Designing a Minibinder for Glycine Cleavage System H Protein

The target is the glycine cleavage system H protein of Autobranchia, a group of bivalves. The site considered here is a stretch of strands and loops mixing hydrophobic, polar and charged side chains.

Target sequence: MKGEALFVPSFMVIGRIEAELLTKNGKNRSELSARPVLSLTMDNSTGGGPVAAYFYKISKYFTEKHEYVDVDGDIGTIGITDYAQDKLGEVVYVQLPDVGMEVEQDGEAGVLESVKAASEVYSPVSGTVTEANDKLADSPKLVNESCYQDGWLYKMTISKPDELEHLMKEADYEKYIETI

Starting binder, 64 residues: DEGKNVLKTMKVMRNAIEAGEEATADELIAAFEAENGVTFSEKSLAKLRRDFAKLKEIHRKYYQ

Structure prediction before any mutation:
């Protein structure tokens, strides 16, 4: 939290303008890639009172293999993109990593089986698996129906946050999938 | 590391099923253990056996 804050016209900032600014072409996909963070800042040295401000923190990062990591603090949530689930077809089985397994960036972490093919999942970042989505055992189609919400694959600690710097943000990923 | 070896063994299992091989889970596990000089824990063995059975069911249902 900074000792300085962006001055935000509080009467105009509330969600609605944020949504329009973040939905670059009206798709709402950009809201999934950033989180508004409300903060109060205190200035201990200059005598200014608390100031409320919104900050936007990029939360989603993407690989060329169509995996994403959605970052919330020290924890990343891993899944596949809407592009990937559409190309893969109906997912019928998932092999997820065990809790406690250590993964490396670009290391194999699991497999998705669809009616068409099997596809390996490579971890976007290094760390330790903390949770696997056990709903996918009975409902693997969640990967197709809700890839960014209920269809996540596993959660992990992020042991090397600098690895995020080499991943695509949403805008770069959208450009990338247009070229392939 | 045992987690990575579990994933590699599952890949061998998928390939065997896709090729129509008649090998059992224990045969594939033993072959992997012998070839790689490893011994799986009981937890990993249970996982491999369970997942092999699931992979066979999926292949039967969807890839016939």
């Amino acid at each position: 939290m900074k000792g300085e804050a962006l001055f935000v016209p509080s009467f105009m900032v509330i969600g609605r303008i944020e949504a329009e600014l973040l939905t670059k072409n009206g798709k709402n996909r950009s809201e999934l890639s950033a989180r508004p963070v409300l903060s109060l800042t205190m200035d201990n040295s200059t005598g200014g009172g608390p100031v409320a401000a919104y900050f936007y923190k990029i939360s989603k990062y993407f690989t060329e293999k169509h995996e994403y990591v959605d970052v919330d603090g020290d924890i990343g949530t891993i899944g596949i993109t809407d592009y990937a689930q559409d190309k893969l077809g109906e997912v019928v089985y998932v092999q997820l990593p065990d809790v406690g397994m250590e993964v490396e960036q670009d290391g194999e972490a699991g497999v998705l089986e669809s009616v068409k093919a099997a596809s390996e999942v490579y971890s976007p970042v290094s760390g330790t698996v903390t949770e696997a989505n056990d709903k996918l055992a009975d409902s693997p189609k969640l990967v197709n129906e809700s890839c960014y919400q209920d269809g996540w694959l596993y959660k992990m600690t992020i042991s090397k946050p600098d690895e995020l710097e080499h991943l695509m943000k949403e805008a770069d990923y959208e450009k990338y999938i247009e070229t392939i | 590391d045992e987690g990575k070896n579990v994933l590699k063994t599952m890949k061998v299992m998928r390939n065997a099923i896709e090729a129509g091989e008649e090998a059992t889970a224990d045969e594939l596990i033993a072959a992997f253990e012998a070839e790689n000089g490893v011994t799986f824990s009981e937890k990993s063995l249970a996982k491999l056996r369970r997942d092999f059975a699931k992979l066979k069911e999926i292949h039967r249902k969807y890839y016939q």

All structures and binding changes here are computed by a predictive model, not measured. Each mutant makes one replacement in the template, the best binder so far, and is compared with it.

Problem: Is the valine 38 to isoleucine mutant predicted to bind more or less avidly than the template?

Solution: About equally avidly. This slightly enlarges a binder loop residue, but the model cannot place either version reliably on the target. Val38 stays.

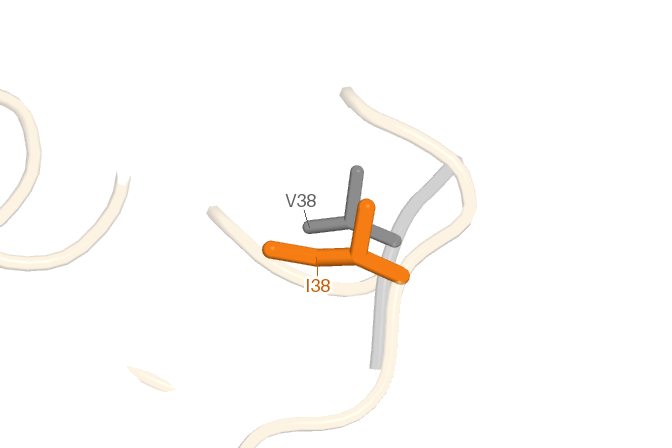
Valine 38 to isoleucine, with the old side chain gray and the new orange; target residues, blue in the close-ups, are too distant to appear. In every panel, a dashed line is a polar contact in that particular model; only those that persist from model to model count as bonds in the text.

Problem: Up, down or flat: predicted binding after isoleucine 58 to methionine?

Solution: Down. A flexible side chain replaces a branched one in helix 3. Neither version docks convincingly, so contacts cannot explain the decline. Ile58 stays.

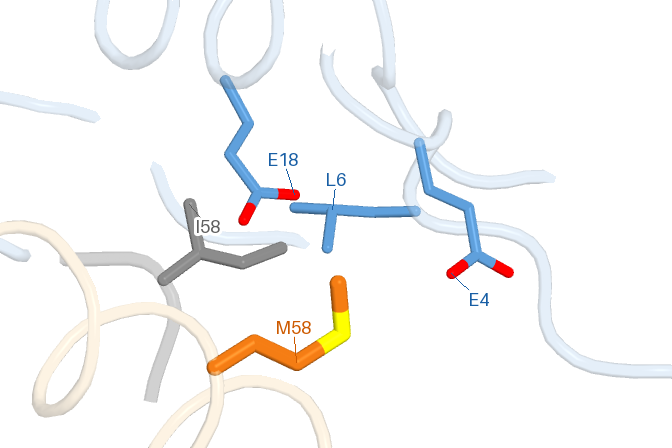
Isoleucine 58 to methionine, with the old binder overlaid on the new pose, near target Glu4, Leu6 and Glu18.

Problem: Is lysine 47 to tyrosine bad news for predicted binding?

Solution: Yes, it's bad news. Helix 3 trades a positive charge for an aromatic ring, but placement remains uncertain and the cause is unclear. Lys47 stays.

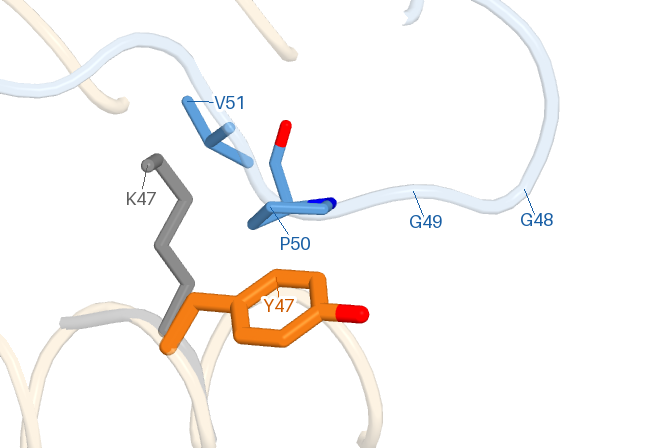
Lysine 47 to tyrosine, with the old binder overlaid on the new pose, near target Gly48, Gly49, Pro50 and Val51.

Problem: Is tyrosine 63 to arginine predicted to be beneficial, detrimental or neutral?

Solution: Strongly beneficial. The binder now docks in a well-defined position. Arg63, in the loop after helix 3, forms a salt bridge with target Glu113, hydrogen-bonds to the backbone of Ser114 and Ala117, and rests against Lys116 and Ala117. Arginine's charged tip, rich in hydrogen bond donors, plausibly anchors this loop as tyrosine cannot. This mutant becomes the template.

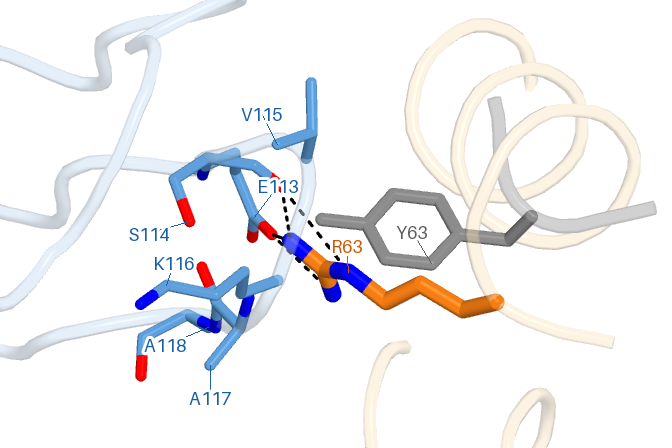
Tyrosine 63 to arginine, beside target Glu113 through Ala118.

Problem: Does predicted binding get worse or better with methionine 10 to leucine?

Solution: Most likely neither. Both side chains lean from helix 1 against target Gln95, and one hydrophobic residue seems to serve as well as the other. Met10 stays.

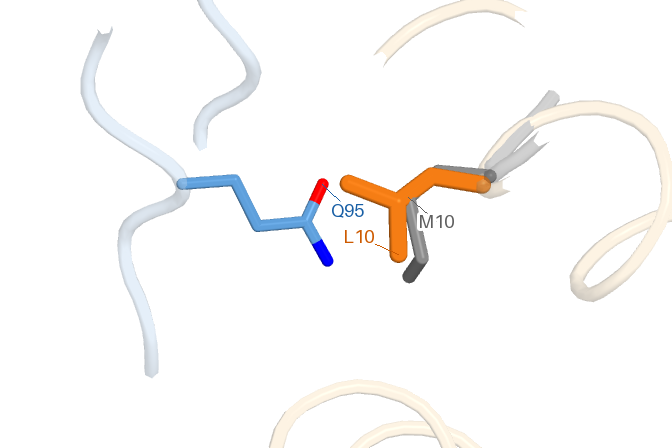
Methionine 10 to leucine, beside target Gln95.

Problem: Is the alanine 34 to arginine mutant expected to bind more or less avidly?

Solution: About equally avidly. Neither residue makes lasting contact with the target from this spot in helix 2, so the added charge apparently finds no partner there. Ala34 stays.

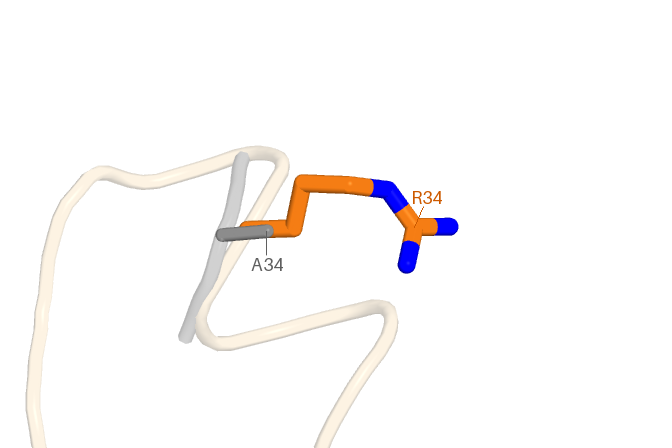
Alanine 34 to arginine, with no target residue close enough to draw.

Problem: Up, down or flat: modelled binding after tyrosine 62 to isoleucine?

Solution: Sharply down. Both residues, in helix 3, touch target Val92 and Val115, so the partners alone do not explain the loss. A broad ring may cover these hydrophobic valines better than a short, branched chain. Tyr62 stays.

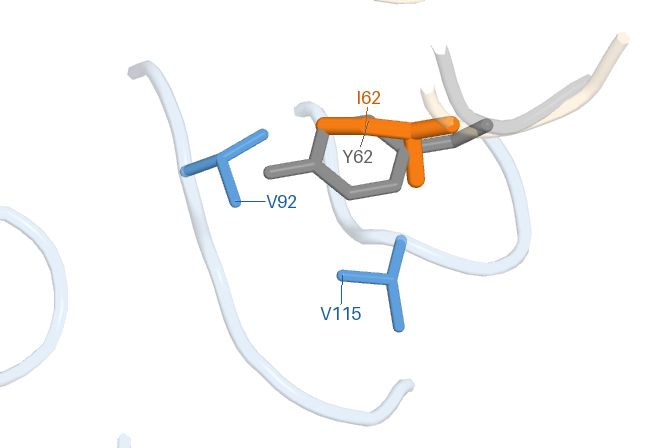
Tyrosine 62 to isoleucine, beside target Val92 and Val115.

Problem: Would arginine 63 to lysine be bad news for computed binding?

Solution: Yes, it's bad news. Lysine keeps the salt bridge to target Glu113 and touches Ala117, but loses the backbone hydrogen bonds and the Lys116 contact. Charge seems to be only part of the job: arginine's forked tip can reach an acid and the backbone together. Arg63 stays.

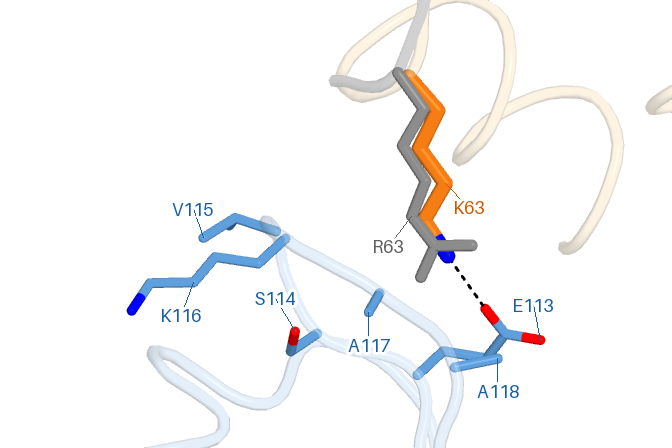
Arginine 63 to lysine, beside target Glu113 through Ala118.

Problem: Choose one label for the predicted effect of arginine 14 to phenylalanine: beneficial, detrimental or neutral.

Solution: Severely detrimental. From helix 1, Arg14 hydrogen-bonds to target Gln95, lies against Val111 and forms a salt bridge with Glu113. With phenylalanine, the model no longer places the binder reliably, probably because a nonpolar ring cannot supply those polar links. Arg14 stays.

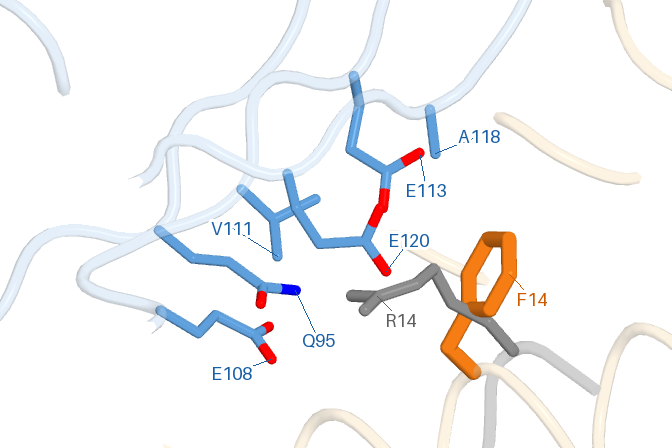
Arginine 14 to phenylalanine, near target Gln95, Val111, Glu113 and Glu120.

Problem: Does modelled binding get worse or better with lysine 47 to tryptophan?

Solution: Worse, most likely. In the docked template, Lys47 hydrogen-bonds to the backbone of target Leu96 and forms a salt bridge with Asp98. Tryptophan merely rests against Asp98, and binder Arg14 also loses its bridge to target Glu113. This acidic loop seems to prefer a positive charge to a ring. Lys47 stays.

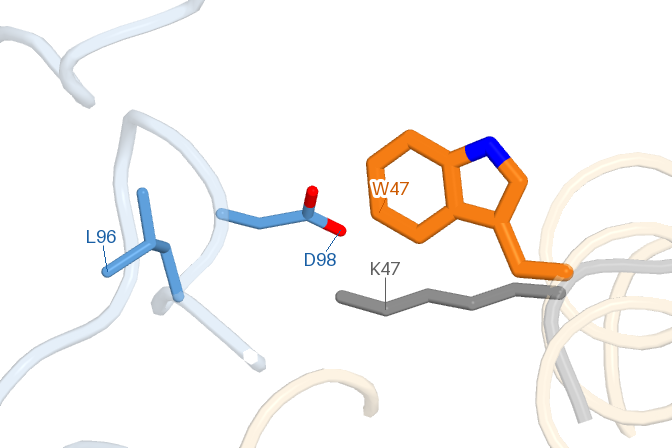
Lysine 47 to tryptophan, beside target Leu96 and Asp98.

Problem: Is the leucine 7 to arginine mutant predicted to bind more or less avidly?

Solution: Less avidly. Leu7, in helix 1, nestles against target Glu108 and Ala109, whereas arginine touches Met101 instead. Binder Lys47 also loses its bonds to target Leu96 and Asp98. Despite the nearby acids, the longer chain gains no salt bridge and may disturb the fit. Leu7 stays.

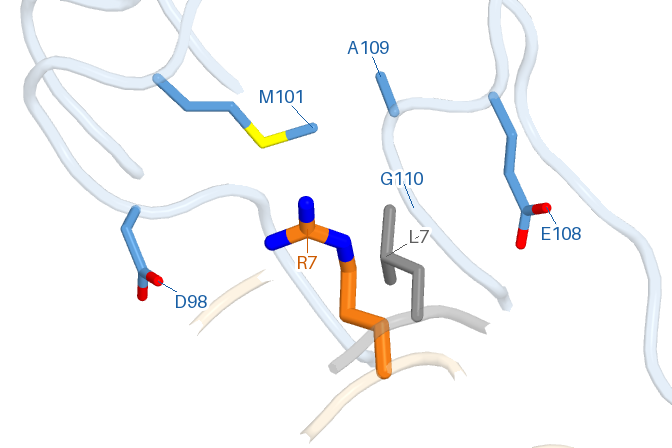
Leucine 7 to arginine, near target Asp98, Met101, Glu108 and Ala109.

Problem: Up, down or flat: predicted binding after aspartate 1 to glutamate?

Solution: Flat. At the binder's looped tip, Asp1 only grazes target Met101 and Glu102, and glutamate makes no persistent contact. There seems little here to lose. Asp1 stays.

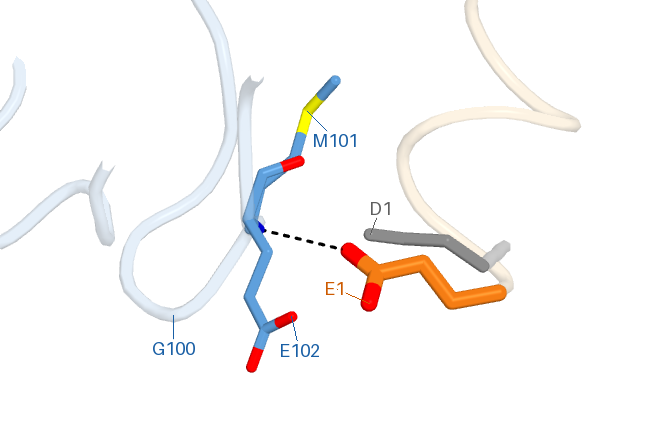
Aspartate 1 to glutamate, near target Gly100, Met101 and Glu102.

Problem: Is methionine 10 to histidine bad news for predicted binding?

Solution: No, it's very good news. Where methionine touches target Gln95, histidine sits against Tyr93 and Val111 and hydrogen-bonds to Glu113. Its polar ring can both pack and donate a hydrogen bond, which may explain why it helps where leucine does not.

Other contacts shift too. Binder Leu7, Lys11 and Arg14 gain contact with target Gly110, Glu120 and Ala118, respectively. Binder Arg14 gives up target Gln95 and Val111, and binder Arg63 leaves target Lys116. This mutant becomes the template.

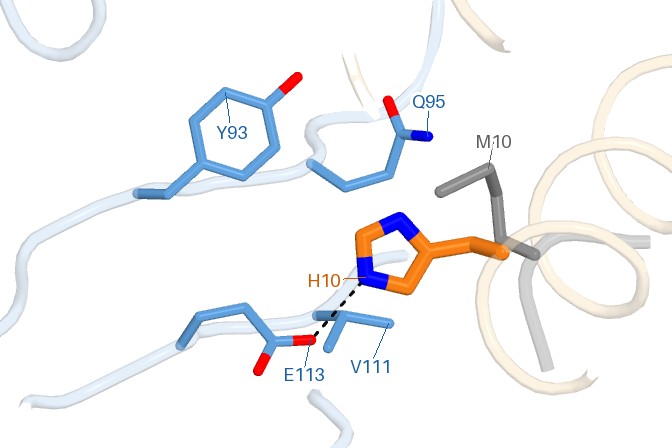
Methionine 10 to histidine, among target Tyr93, Gln95, Val111 and Glu113.

Problem: Is isoleucine 58 to valine expected to be beneficial, detrimental or neutral?

Solution: Detrimental. Ile58 spans target Val92 and Glu113, while valine, one carbon smaller, reaches only Val92. The packing is probably less complete. Size may not be everything, since methionine also fares worse, although in a binder without a reliable placement. Ile58 stays.

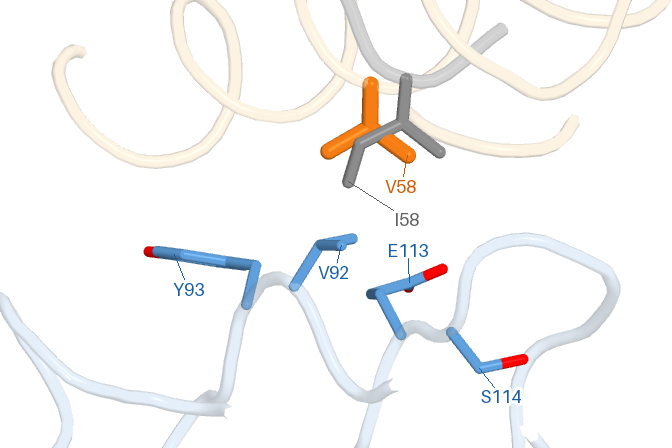
Isoleucine 58 to valine, near target Val92, Tyr93, Glu113 and Ser114.

Problem: Does computed binding get worse or better with leucine 7 to methionine?

Solution: Worse, most likely. Methionine keeps target Glu108 and Ala109 and adds Pro97 and Met101, but loses Gly110. Binder His10 gains packing and a hydrogen bond with target Gln95, while binder Lys47 loses its own hydrogen bond to that residue. As with arginine, a longer chain reaches toward target Met101 and may unsettle the fit. Leu7 stays.

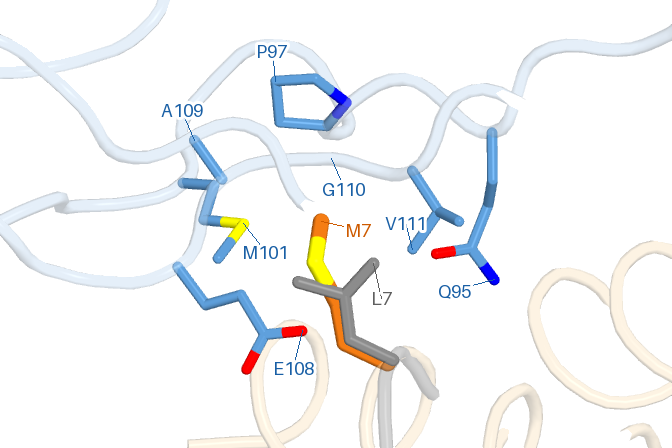
Leucine 7 to methionine, near target Pro97, Met101 and Glu108 through Val111.

Problem: Is the arginine 63 to glutamine mutant predicted to bind more or less avidly?

Solution: Far less avidly. Glutamine loses the salt bridge to target Glu113 and the backbone hydrogen bonds, and only brushes Ser114 through Ala117. Lysine's milder decline suggests that charge and backbone bonding both matter. Arg63 stays.

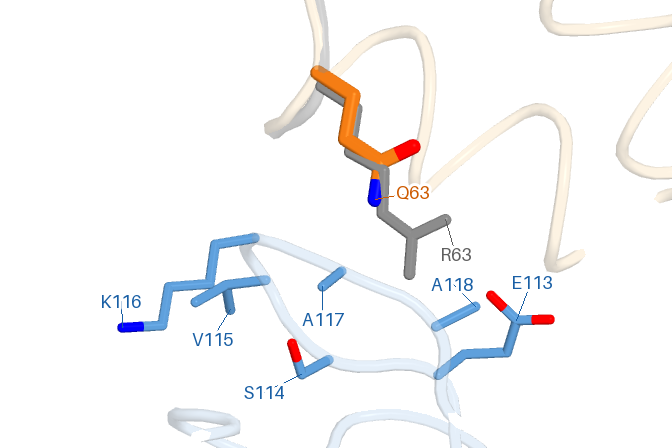
Arginine 63 to glutamine, beside target Glu113 through Ala118.

The best design carries tyrosine 63 to arginine and methionine 10 to histidine. It has a confidently modelled interface and is predicted to bind far better than the starting binder.

Final binder: DEGKNVLKTHKVMRNAIEAGEEATADELIAAFEAENGVTFSEKSLAKLRRDFAKLKEIHRKYRQ

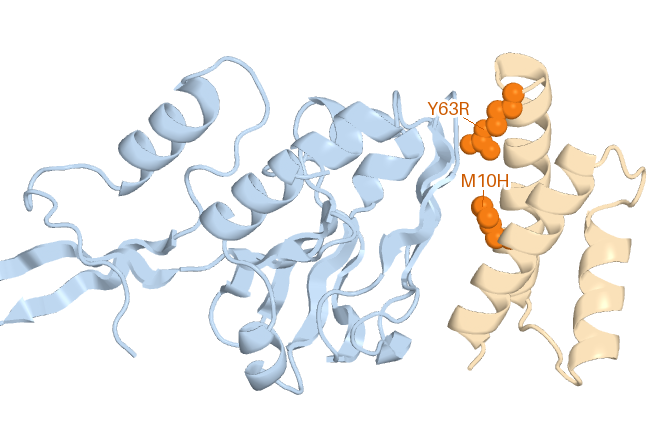
The final complex, with the target pale blue, the binder pale orange and the replaced side chains as orange spheres.

The predictions favor a binder that surrounds target Glu113 with positive charges and hydrogen bond donors: arginine at 14, which also pairs with target Glu120, histidine at 10, and arginine at 63, which also holds the target's loop backbone. They favor lysine at 47 for target Asp98, an aromatic ring at 62 over target Val92 and Val115, isoleucine at 58 against target Val92 and Glu113, and leucine at 7 against target Glu108 through Gly110. Binder Lys11, Asp51, Lys54 and Leu55 also contact the target, but their preferences are untested.

The predictions argue against aromatic rings in place of the charges at binder positions 14 and 47, smaller side chains at 58 and 62, longer ones at 7, and lysine, glutamine or tyrosine at 63.